# Fitting a nanobody to a Pristionchus CUB domain-containing protein

How do you grip a surface where greasy side chains sit among polar loops? This site on a CUB domain-containing protein from Pristionchus offers phenylalanines, a methionine and prolines, interspersed with charges and exposed backbone. A binder has to cover the nonpolar parts without stranding groups that need hydrogen bonds.

Every structure here is computed, and every effect comes from a model's assessment of the interface, not from measurement.

The target: MICRKLGANLASIHNFPENSFIRSLAVSKGAVNGVFLGATLSGKGNDFTWIDGTDWDYTNFFPGFPKAGFGGCVAMDTTTSAGQWMNIDCSTPLPVACVRDERVIVEPNATCNRDTWKEGQIITSPGFPFSASMTCDFFLKVDPGNTVEVEIILLEANTCCDYLLIYDGYLGGKVIANLTGDVNNEKYTTTTSNIMRVTWDPNGGVNVPGLMMTFRGV

The starting nanobody: QVQLQESGGGLVQPGGSLRLSCAASGSISKFVFMGWYRQDPGKGRELVALIFRGGLTNYAGSVKGRFTISRDNAKNTVYLEMSSLKPEDTAVYYCNALKEVRIHDYEEFWGQGTQVTVSS

Modelled complex:
Amino acid sequence: MICRKLGANLASIHNFPENSFIRSLAVSKGAVNGVFLGATLSGKGNDFTWIDGTDWDYTNFFPGFPKAGFGGCVAMDTTTSAGQWMNIDCSTPLPVACVRDERVIVEPNATCNRDTWKEGQIITSPGFPFSASMTCDFFLKVDPGNTVEVEIILLEANTCCDYLLIYDGYLGGKVIANLTGDVNNEKYTTTTSNIMRVTWDPNGGVNVPGLMMTFRGV
Amino acid sequence: QVQLQESGGGLVQPGGSLRLSCAASGSISKFVFMGWYRQDPGKGRELVALIFRGGLTNYAGSVKGRFTISRDNAKNTVYLEMSSLKPEDTAVYYCNALKEVRIHDYEEFWGQGTQVTVSS
């Protein structure tokens, strides 16, 4: 197992925010077409299990997958933000997703108007990825003396109507960015403040995923 | 709205070769995958080969090493190069494509099929 030689494990995935995080990580490391996940064929036909022994409690396969006889390995498509899976021949020349650190994943029910988010925490808009109708402010705070770097892992918003505003500071801050449409793996940094305000305004939008992001002090 | 039209089927001797084409009436660059199924009379459709938007390909075990799928985005066409054909490859071959219209929301397209017959 190549990941274990590196002191890591092949990735398992248990909800859509984890799926999106693994996709973003894979893309950032050059896996622009696909990435192998830590799943293996159980030996009972077309049933898969996670190699790390965690429960098989979530799947994100393309419709009609897994396909019998089409491979004993699972790959994630990294070309779209949906990050859906296919079973594929294990000899296919794809990178593997190795995970050495446990990350805190916030289930897709973010609480608005908080400033208690921790650095490295994965943050989603309310209802992600199926509903994005609720306006939400996120206050991303790091240690004094540092500035805030946010990574927009995924934004999918209607260009007519939905927007994400990023501000330098808590109140009255300078606008750093005004985003809509599709944004993937883009970073924004405050210039003067250890607090960033991120405002998600779906303007009553429906059927859009919304926002997934993380942040750190720099 | 996208229509898929297969061509290139026909009668061929065992060991022969054929090239199937699937032409789309619109752009295929945003389809997440396209591919080929085949169907014997009275049976369900069997997946033969897929090509994903990023260029990844996948094949049924029975055709691996003999068939090659490819796509040409400029011509909005997917090809299946079939070689070393066997009588058991005889079937109606259908082009299939999947388009993601929103996250987790898909539209599926099928062609009307082209007959491949491998016989002396």

Numbering runs sequentially along each chain, without an antibody scheme. Residues belong to the nanobody unless attributed to the target. Each round modifies the current lead, initially the starting design, and is compared with it.

## What comes of tyrosine in place of Phe52 and isoleucine in place of Tyr106?

Predicted affinity is much lower, and no reliable pose emerges. Phe52, in CDR2, rests on the target's Phe62, Phe65 and Met86, where a hydroxyl may fit poorly. Tyr106, in CDR3, hydrogen-bonds to target Gln84, which isoleucine's side chain cannot do.

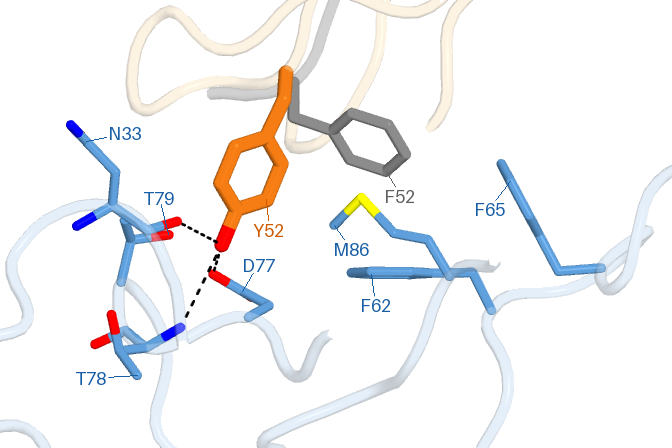
Tyrosine in place of Phe52 near target Phe62, Phe65 and Met86, with the old side chain gray, the new one orange and target residues blue. Each close-up shows one of several predicted models, with close polar atoms joined by dashes; a bond that most other predictions lack is treated as absent in the text.

## How about serine in place of Gly54 and tyrosine in place of Arg102?

The pair gives lower predicted affinity. Ser54 in CDR2 settles against target Asn33, which glycine only grazes, but Tyr102 in CDR3 gives up arginine's contact with target Asn207. That loss may outweigh the gain.

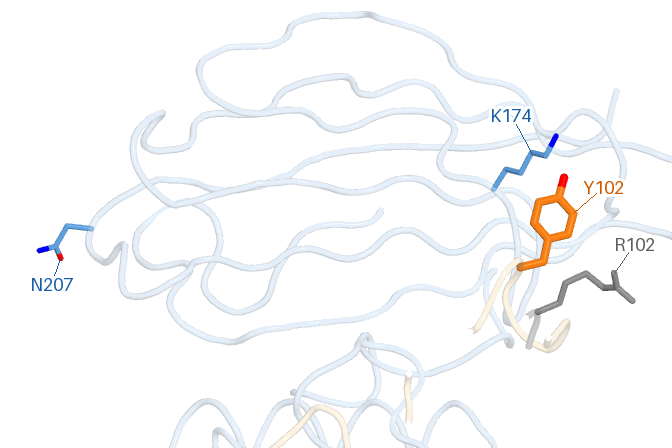
Tyrosine in place of Arg102, with target Lys174 and Asn207.

## What follows from isoleucine in place of Phe52 and tyrosine in place of Asn58?

Modelled affinity is far lower, with no dependable placement. Asn58 in CDR2 hydrogen-bonds to the target's backbone at Phe70 and Asn87, a reach that tyrosine probably overshoots. Isoleucine also reshapes the nonpolar contact at 52, so either could be responsible.

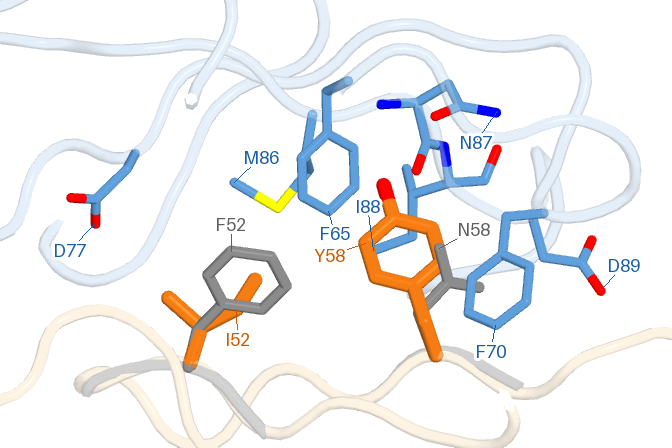
Tyr58 and Ile52 laid onto the earlier pose, near target Phe65, Phe70 and Met86.

## And histidine in place of Glu100, with tyrosine in place of His104?

Predicted affinity is lower. In CDR3, Tyr104 keeps histidine's contacts with target Phe16 and Phe130, while His100 gains target Ala82. But Ile103 trades target Ala82 for Leu154, Phe33 leaves target Phe65, and Asn58 loses a hydrogen bond, suggesting a wider disturbance.

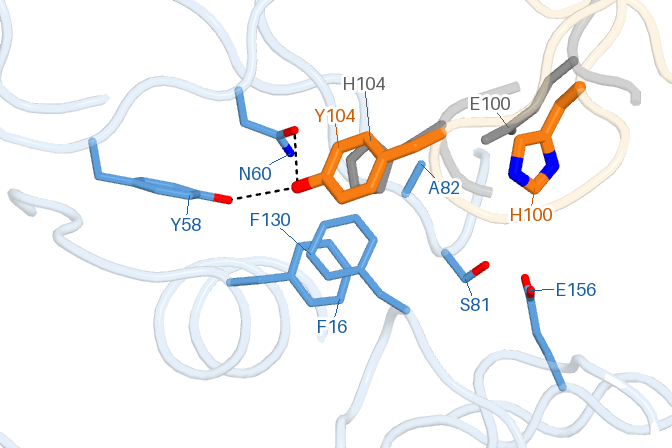
Tyr104 and His100, with target Phe16, Ala82 and Phe130.

## What happens with histidine in place of Asn58 and phenylalanine in place of Leu98?

The result is much lower predicted affinity and an uncertain pose. Both changes put rings into occupied spaces: Asn58 lies against target Phe70 and Ile88, and CDR3's Leu98 against target Pro63. Crowding is plausible at either.

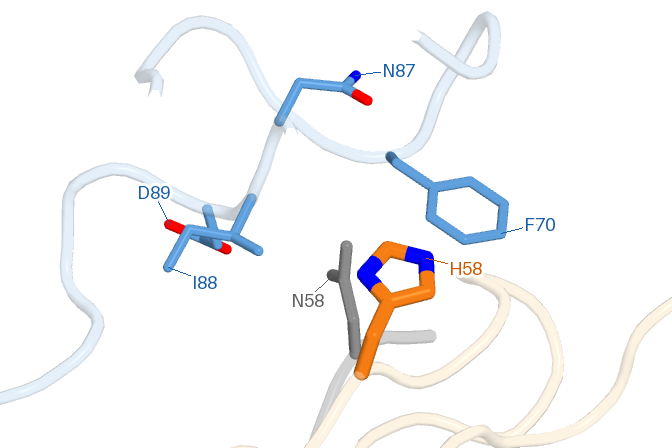
Histidine in place of Asn58, beside target Phe70, Asn87 and Ile88.

## What about arginine in place of Phe33 and phenylalanine in place of Tyr59?

Predicted affinity is higher, and this becomes the current lead. In CDR1, Arg33 exchanges packing on target Phe62 and Phe65 for a hydrogen bond to the backbone of target Pro63. Residue 59 in CDR2 still only brushes the target.

Nearby, Gly61 gains a backbone hydrogen bond with target Gly69 and Leu56 reaches target Met86, though Asn58 loses its bond to target Phe70. The improvement may reflect this resettling, and neither change can claim it alone.

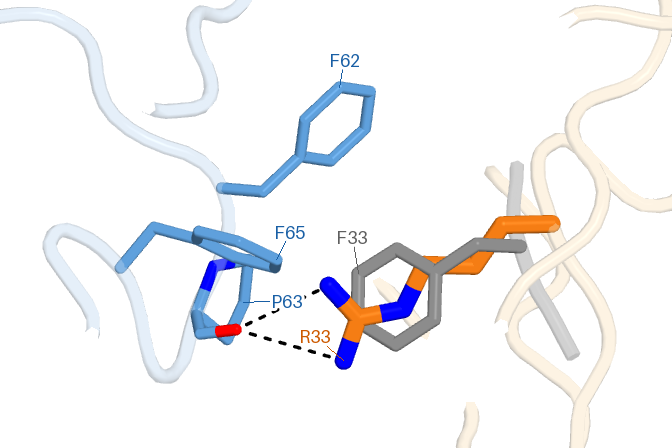
Arginine in place of Phe33, with target Phe62, Pro63 and Phe65.

## Where do asparagine in place of Gly54 and aspartate in place of Asn58 take us?

To far lower computed affinity, without a trustworthy pose. Aspartate resembles asparagine in shape but cannot donate a hydrogen bond to the backbone of target Asn87. Asn54 also adds bulk where glycine's backbone now bonds to target Asn33.

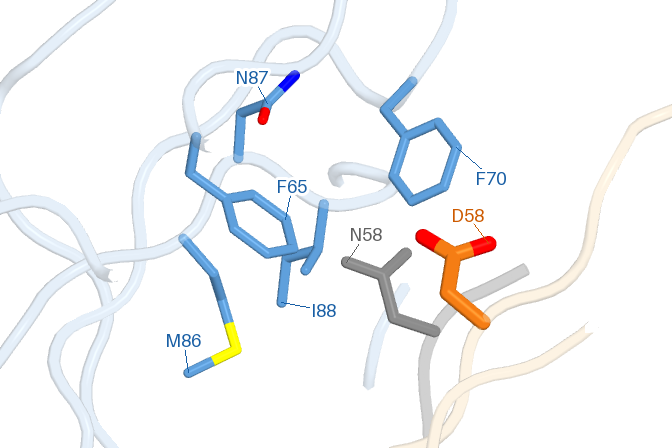
Aspartate in place of Asn58, near target Phe70, Asn87 and Ile88.

## How do isoleucine in place of Leu50 and threonine in place of Gly54 fare?

Predicted affinity is much lower, and the placement is unreliable. Both newcomers branch close to the backbone. That could spoil the packing of CDR2's Leu50 on target Phe65, or the close approach of Gly54 to target Asn33.

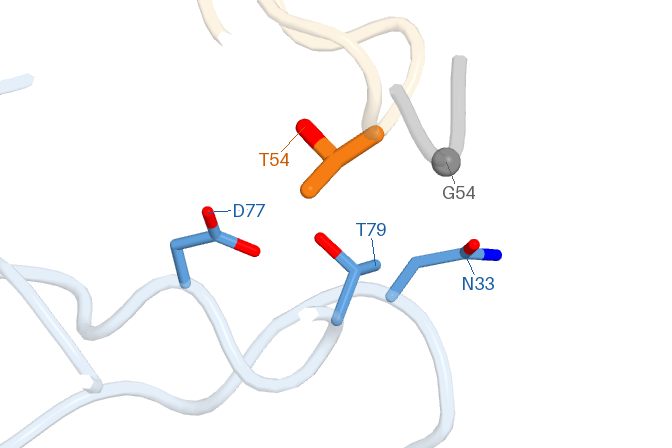
Threonine in place of Gly54, with target Asn33, Asp77 and Thr79.

## What do methionine in place of Arg33 and phenylalanine in place of Leu56 bring?

Predicted affinity is about the same, so the lead stays. Met33 replaces arginine's hydrogen bond with packing on target Phe62 and Phe65. In CDR2, Phe56 covers the same target residues as leucine: Met86, Ile88 and Leu94. Gly54 and Gly61 lose hydrogen bonds while Asn58 regains one, and the exchanges seem to balance.

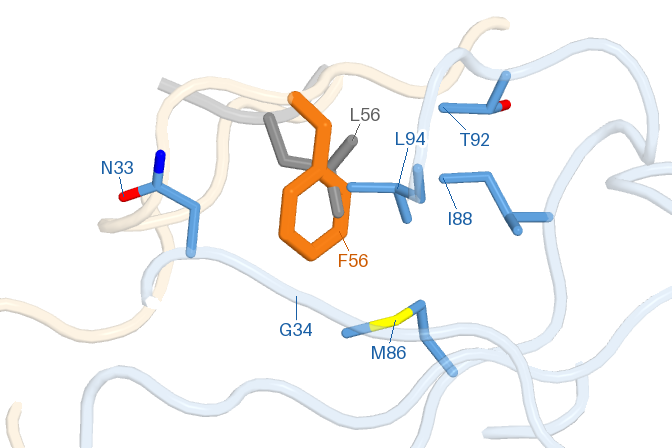
Phenylalanine in place of Leu56, by target Met86, Ile88 and Leu94.

## What about asparagine in place of Arg53 and tyrosine in place of Gly54?

Modelled affinity comes out far lower. Tyr54 leans on target Thr79, but the shorter Asn53 loses arginine's hydrogen bond to that residue's backbone. Val32, Arg33 and Leu98 also let go of the target's Phe62 and Pro63, as though the nanobody were levered away.

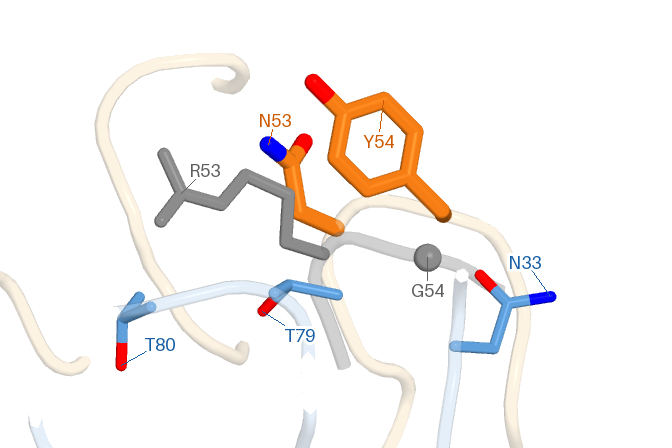
Tyr54 and Asn53, with target Asn33, Thr79 and Thr80.

## What happens with glycine in place of Arg33 and phenylalanine in place of Leu56?

Predicted affinity is much lower, and no convincing pose remains. Phe56 is tolerated alongside Met33, so this comparison points to glycine. With no side chain, it can neither bond to target Pro63 nor cover the neighboring rings.

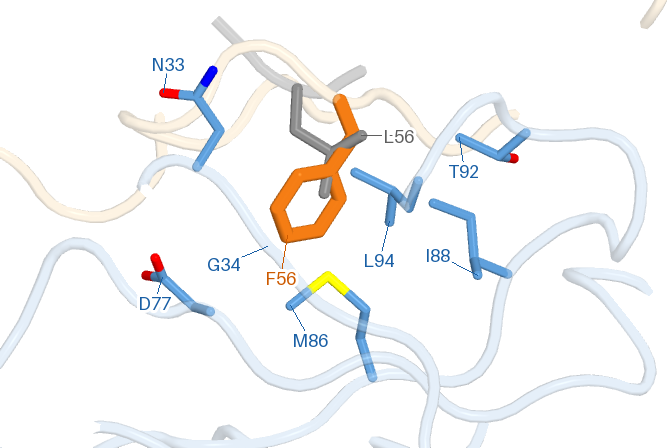
Phenylalanine in place of Leu56, near target Met86, Thr92 and Leu94.

## How does arginine in place of both Leu98 and Tyr106 fare?

Computed affinity ends up far lower. Arg98 still touches target Pro63, but Arg106 largely loses tyrosine's packing there and its hydrogen bond to target Gln84. His104 also leaves target Phe16 and Asn60. Two flexible, positive side chains probably seat CDR3 poorly here.

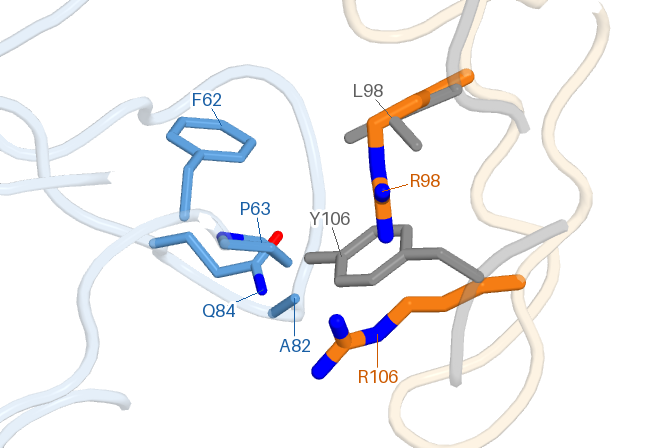
Arg98 and Arg106, with target Phe62, Pro63 and Gln84.

## And methionine in place of Asn58, with lysine in place of Ile103?

Lower predicted affinity follows. Lys103 forms a salt bridge with target Glu156 and a hydrogen bond to the backbone of target Val208, but abandons isoleucine's packing on target Phe16, Ala82 and Pro209. Met58 adds target Phe65 while losing the bond to target Asn87. The new contacts apparently do not repay the losses.

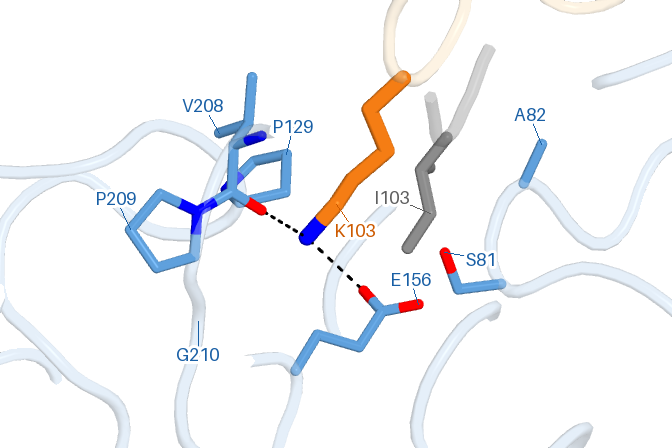
Lysine in place of Ile103, near target Glu156, Val208 and Pro209.

## What comes of glycine in place of Asn58 and tyrosine in place of Phe59?

Predicted affinity is lower. Gly58 gives up asparagine's hydrogen bond and most of its packing, while Ala60 and Gly61 lose their hold on target Phe70 and Gly69. Either ring at 59 makes little contact, so glycine is the likelier cause.

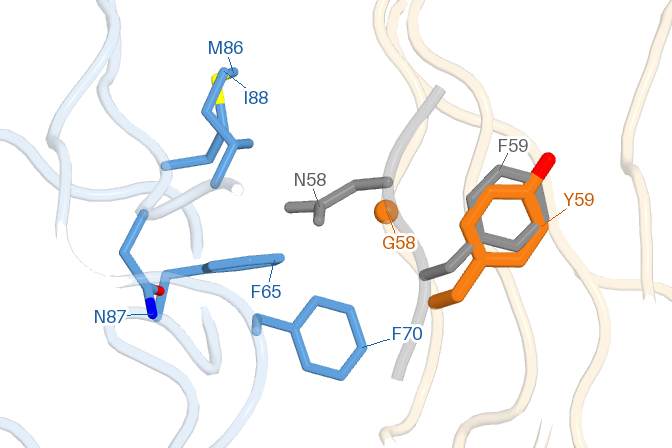
Gly58 and Tyr59, with target Phe70, Asn87 and Ile88.

## What follows from alanine in place of Val32 and leucine in place of Phe52?

Predicted affinity is higher, making this the current lead. Ala32 in CDR1 keeps only a light touch on target Phe62. Leu52 retains target Phe62 and Met86 and adds Asp77, while Leu50 and Asn58 also reach target Met86. Although Gly54 loses its hydrogen bond, the two smaller side chains may together let CDR2 nestle closer.

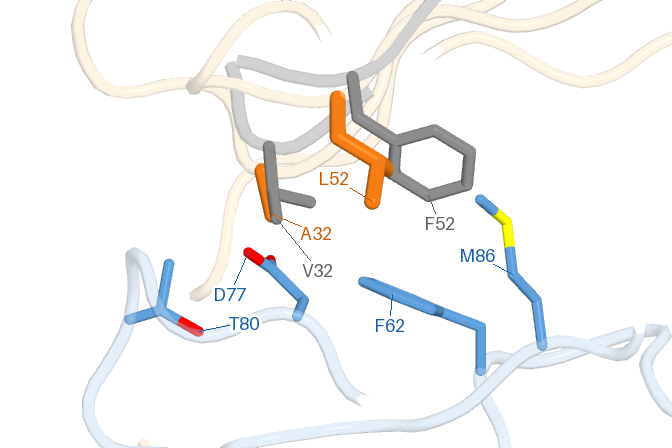
Leu52 and Ala32, with target Phe62, Asp77 and Met86.

## How about valine in place of Leu52 and lysine in place of Ile103?

Modelled affinity is much lower, with no settled pose. Lys103 previously allowed a pose, casting some suspicion on valine, which may be too short to span target Phe62 and Met86. Losing Ile103's packing could compound that.

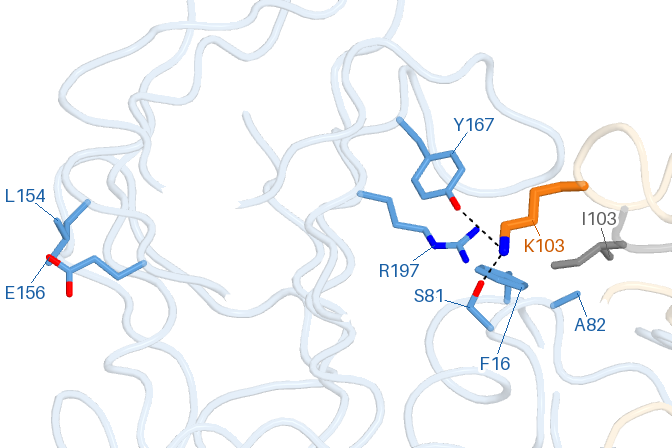
Lysine in place of Ile103, near target Phe16, Ala82 and Glu156.

## What does phenylalanine in place of both Leu52 and Gly54 do?

It leaves predicted affinity far lower and the pose uncertain. Earlier leads accommodate Phe52, so Phe54 is the stronger suspect. Its ring may not fit where glycine skims target Asn33 and Thr79.

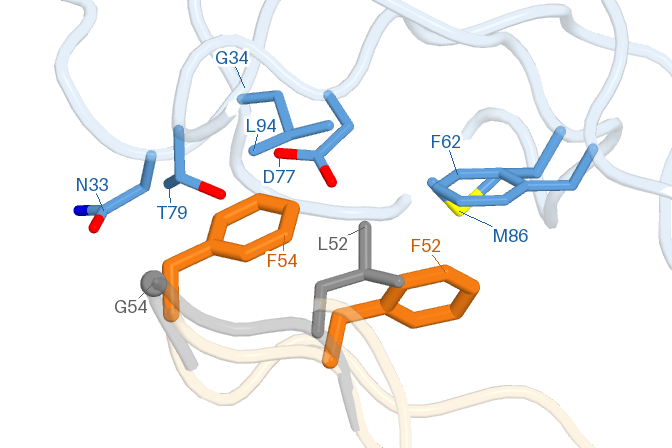
Phe52 and Phe54, with target Asn33, Phe62, Thr79 and Met86.

## What happens with glycine in place of Arg33 and proline in place of Leu50?

Predicted affinity is much lower, with no credible placement. Glycine again removes the side chain that bonds to target Pro63. Proline replaces a leucine resting on target Phe65 and Met86, and may distort the nanobody's own strand.

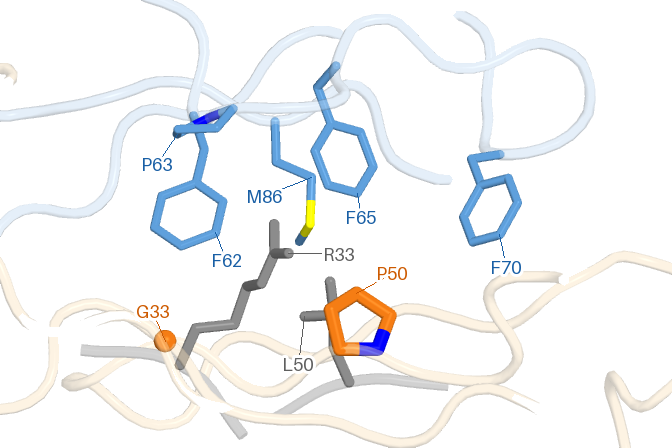
Pro50 and Gly33, with target Pro63, Phe65 and Met86.

## What does this target want from a binder?

The best design carries Ala32, Arg33, Leu52 and Phe59. Its predicted affinity is much higher than the start's, and its interface is modelled with confidence.

Its sequence: QVQLQESGGGLVQPGGSLRLSCAASGSISKFARMGWYRQDPGKGRELVALILRGGLTNFAGSVKGRFTISRDNAKNTVYLEMSSLKPEDTAVYYCNALKEVRIHDYEEFWGQGTQVTVSS

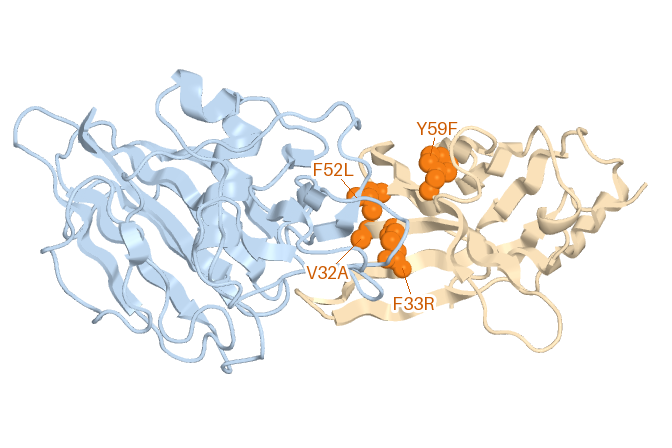
The final complex, target pale blue and nanobody pale orange, with changed side chains as orange spheres.

The predictions favor nonpolar cover for the target's Phe62, Phe65, Phe70, Met86 and Ile88, supplied by leucines at 47, 50, 52 and 56. Phenylalanine appears acceptable at 56. In CDR3, they favor Leu98 and Tyr106 on target Pro63, and Ile103 and His104 on target Phe16.

Around that packing, they favor hydrogen-bond donors for the target's backbone: Arg33 for Pro63, Asn58 for Asn87 and Arg102 for Asn207. Methionine's packing may substitute at 33. Tyr106 also bonds to target Gln84, and framework Lys64 pairs with target Asp89.

The predictions discourage glycine at 33, replacing Gly54 or Asn58, branching near the backbone at 50 or 52, and trading CDR3 packing for positive charge. Because every round pairs two changes, these single-position preferences remain inferences.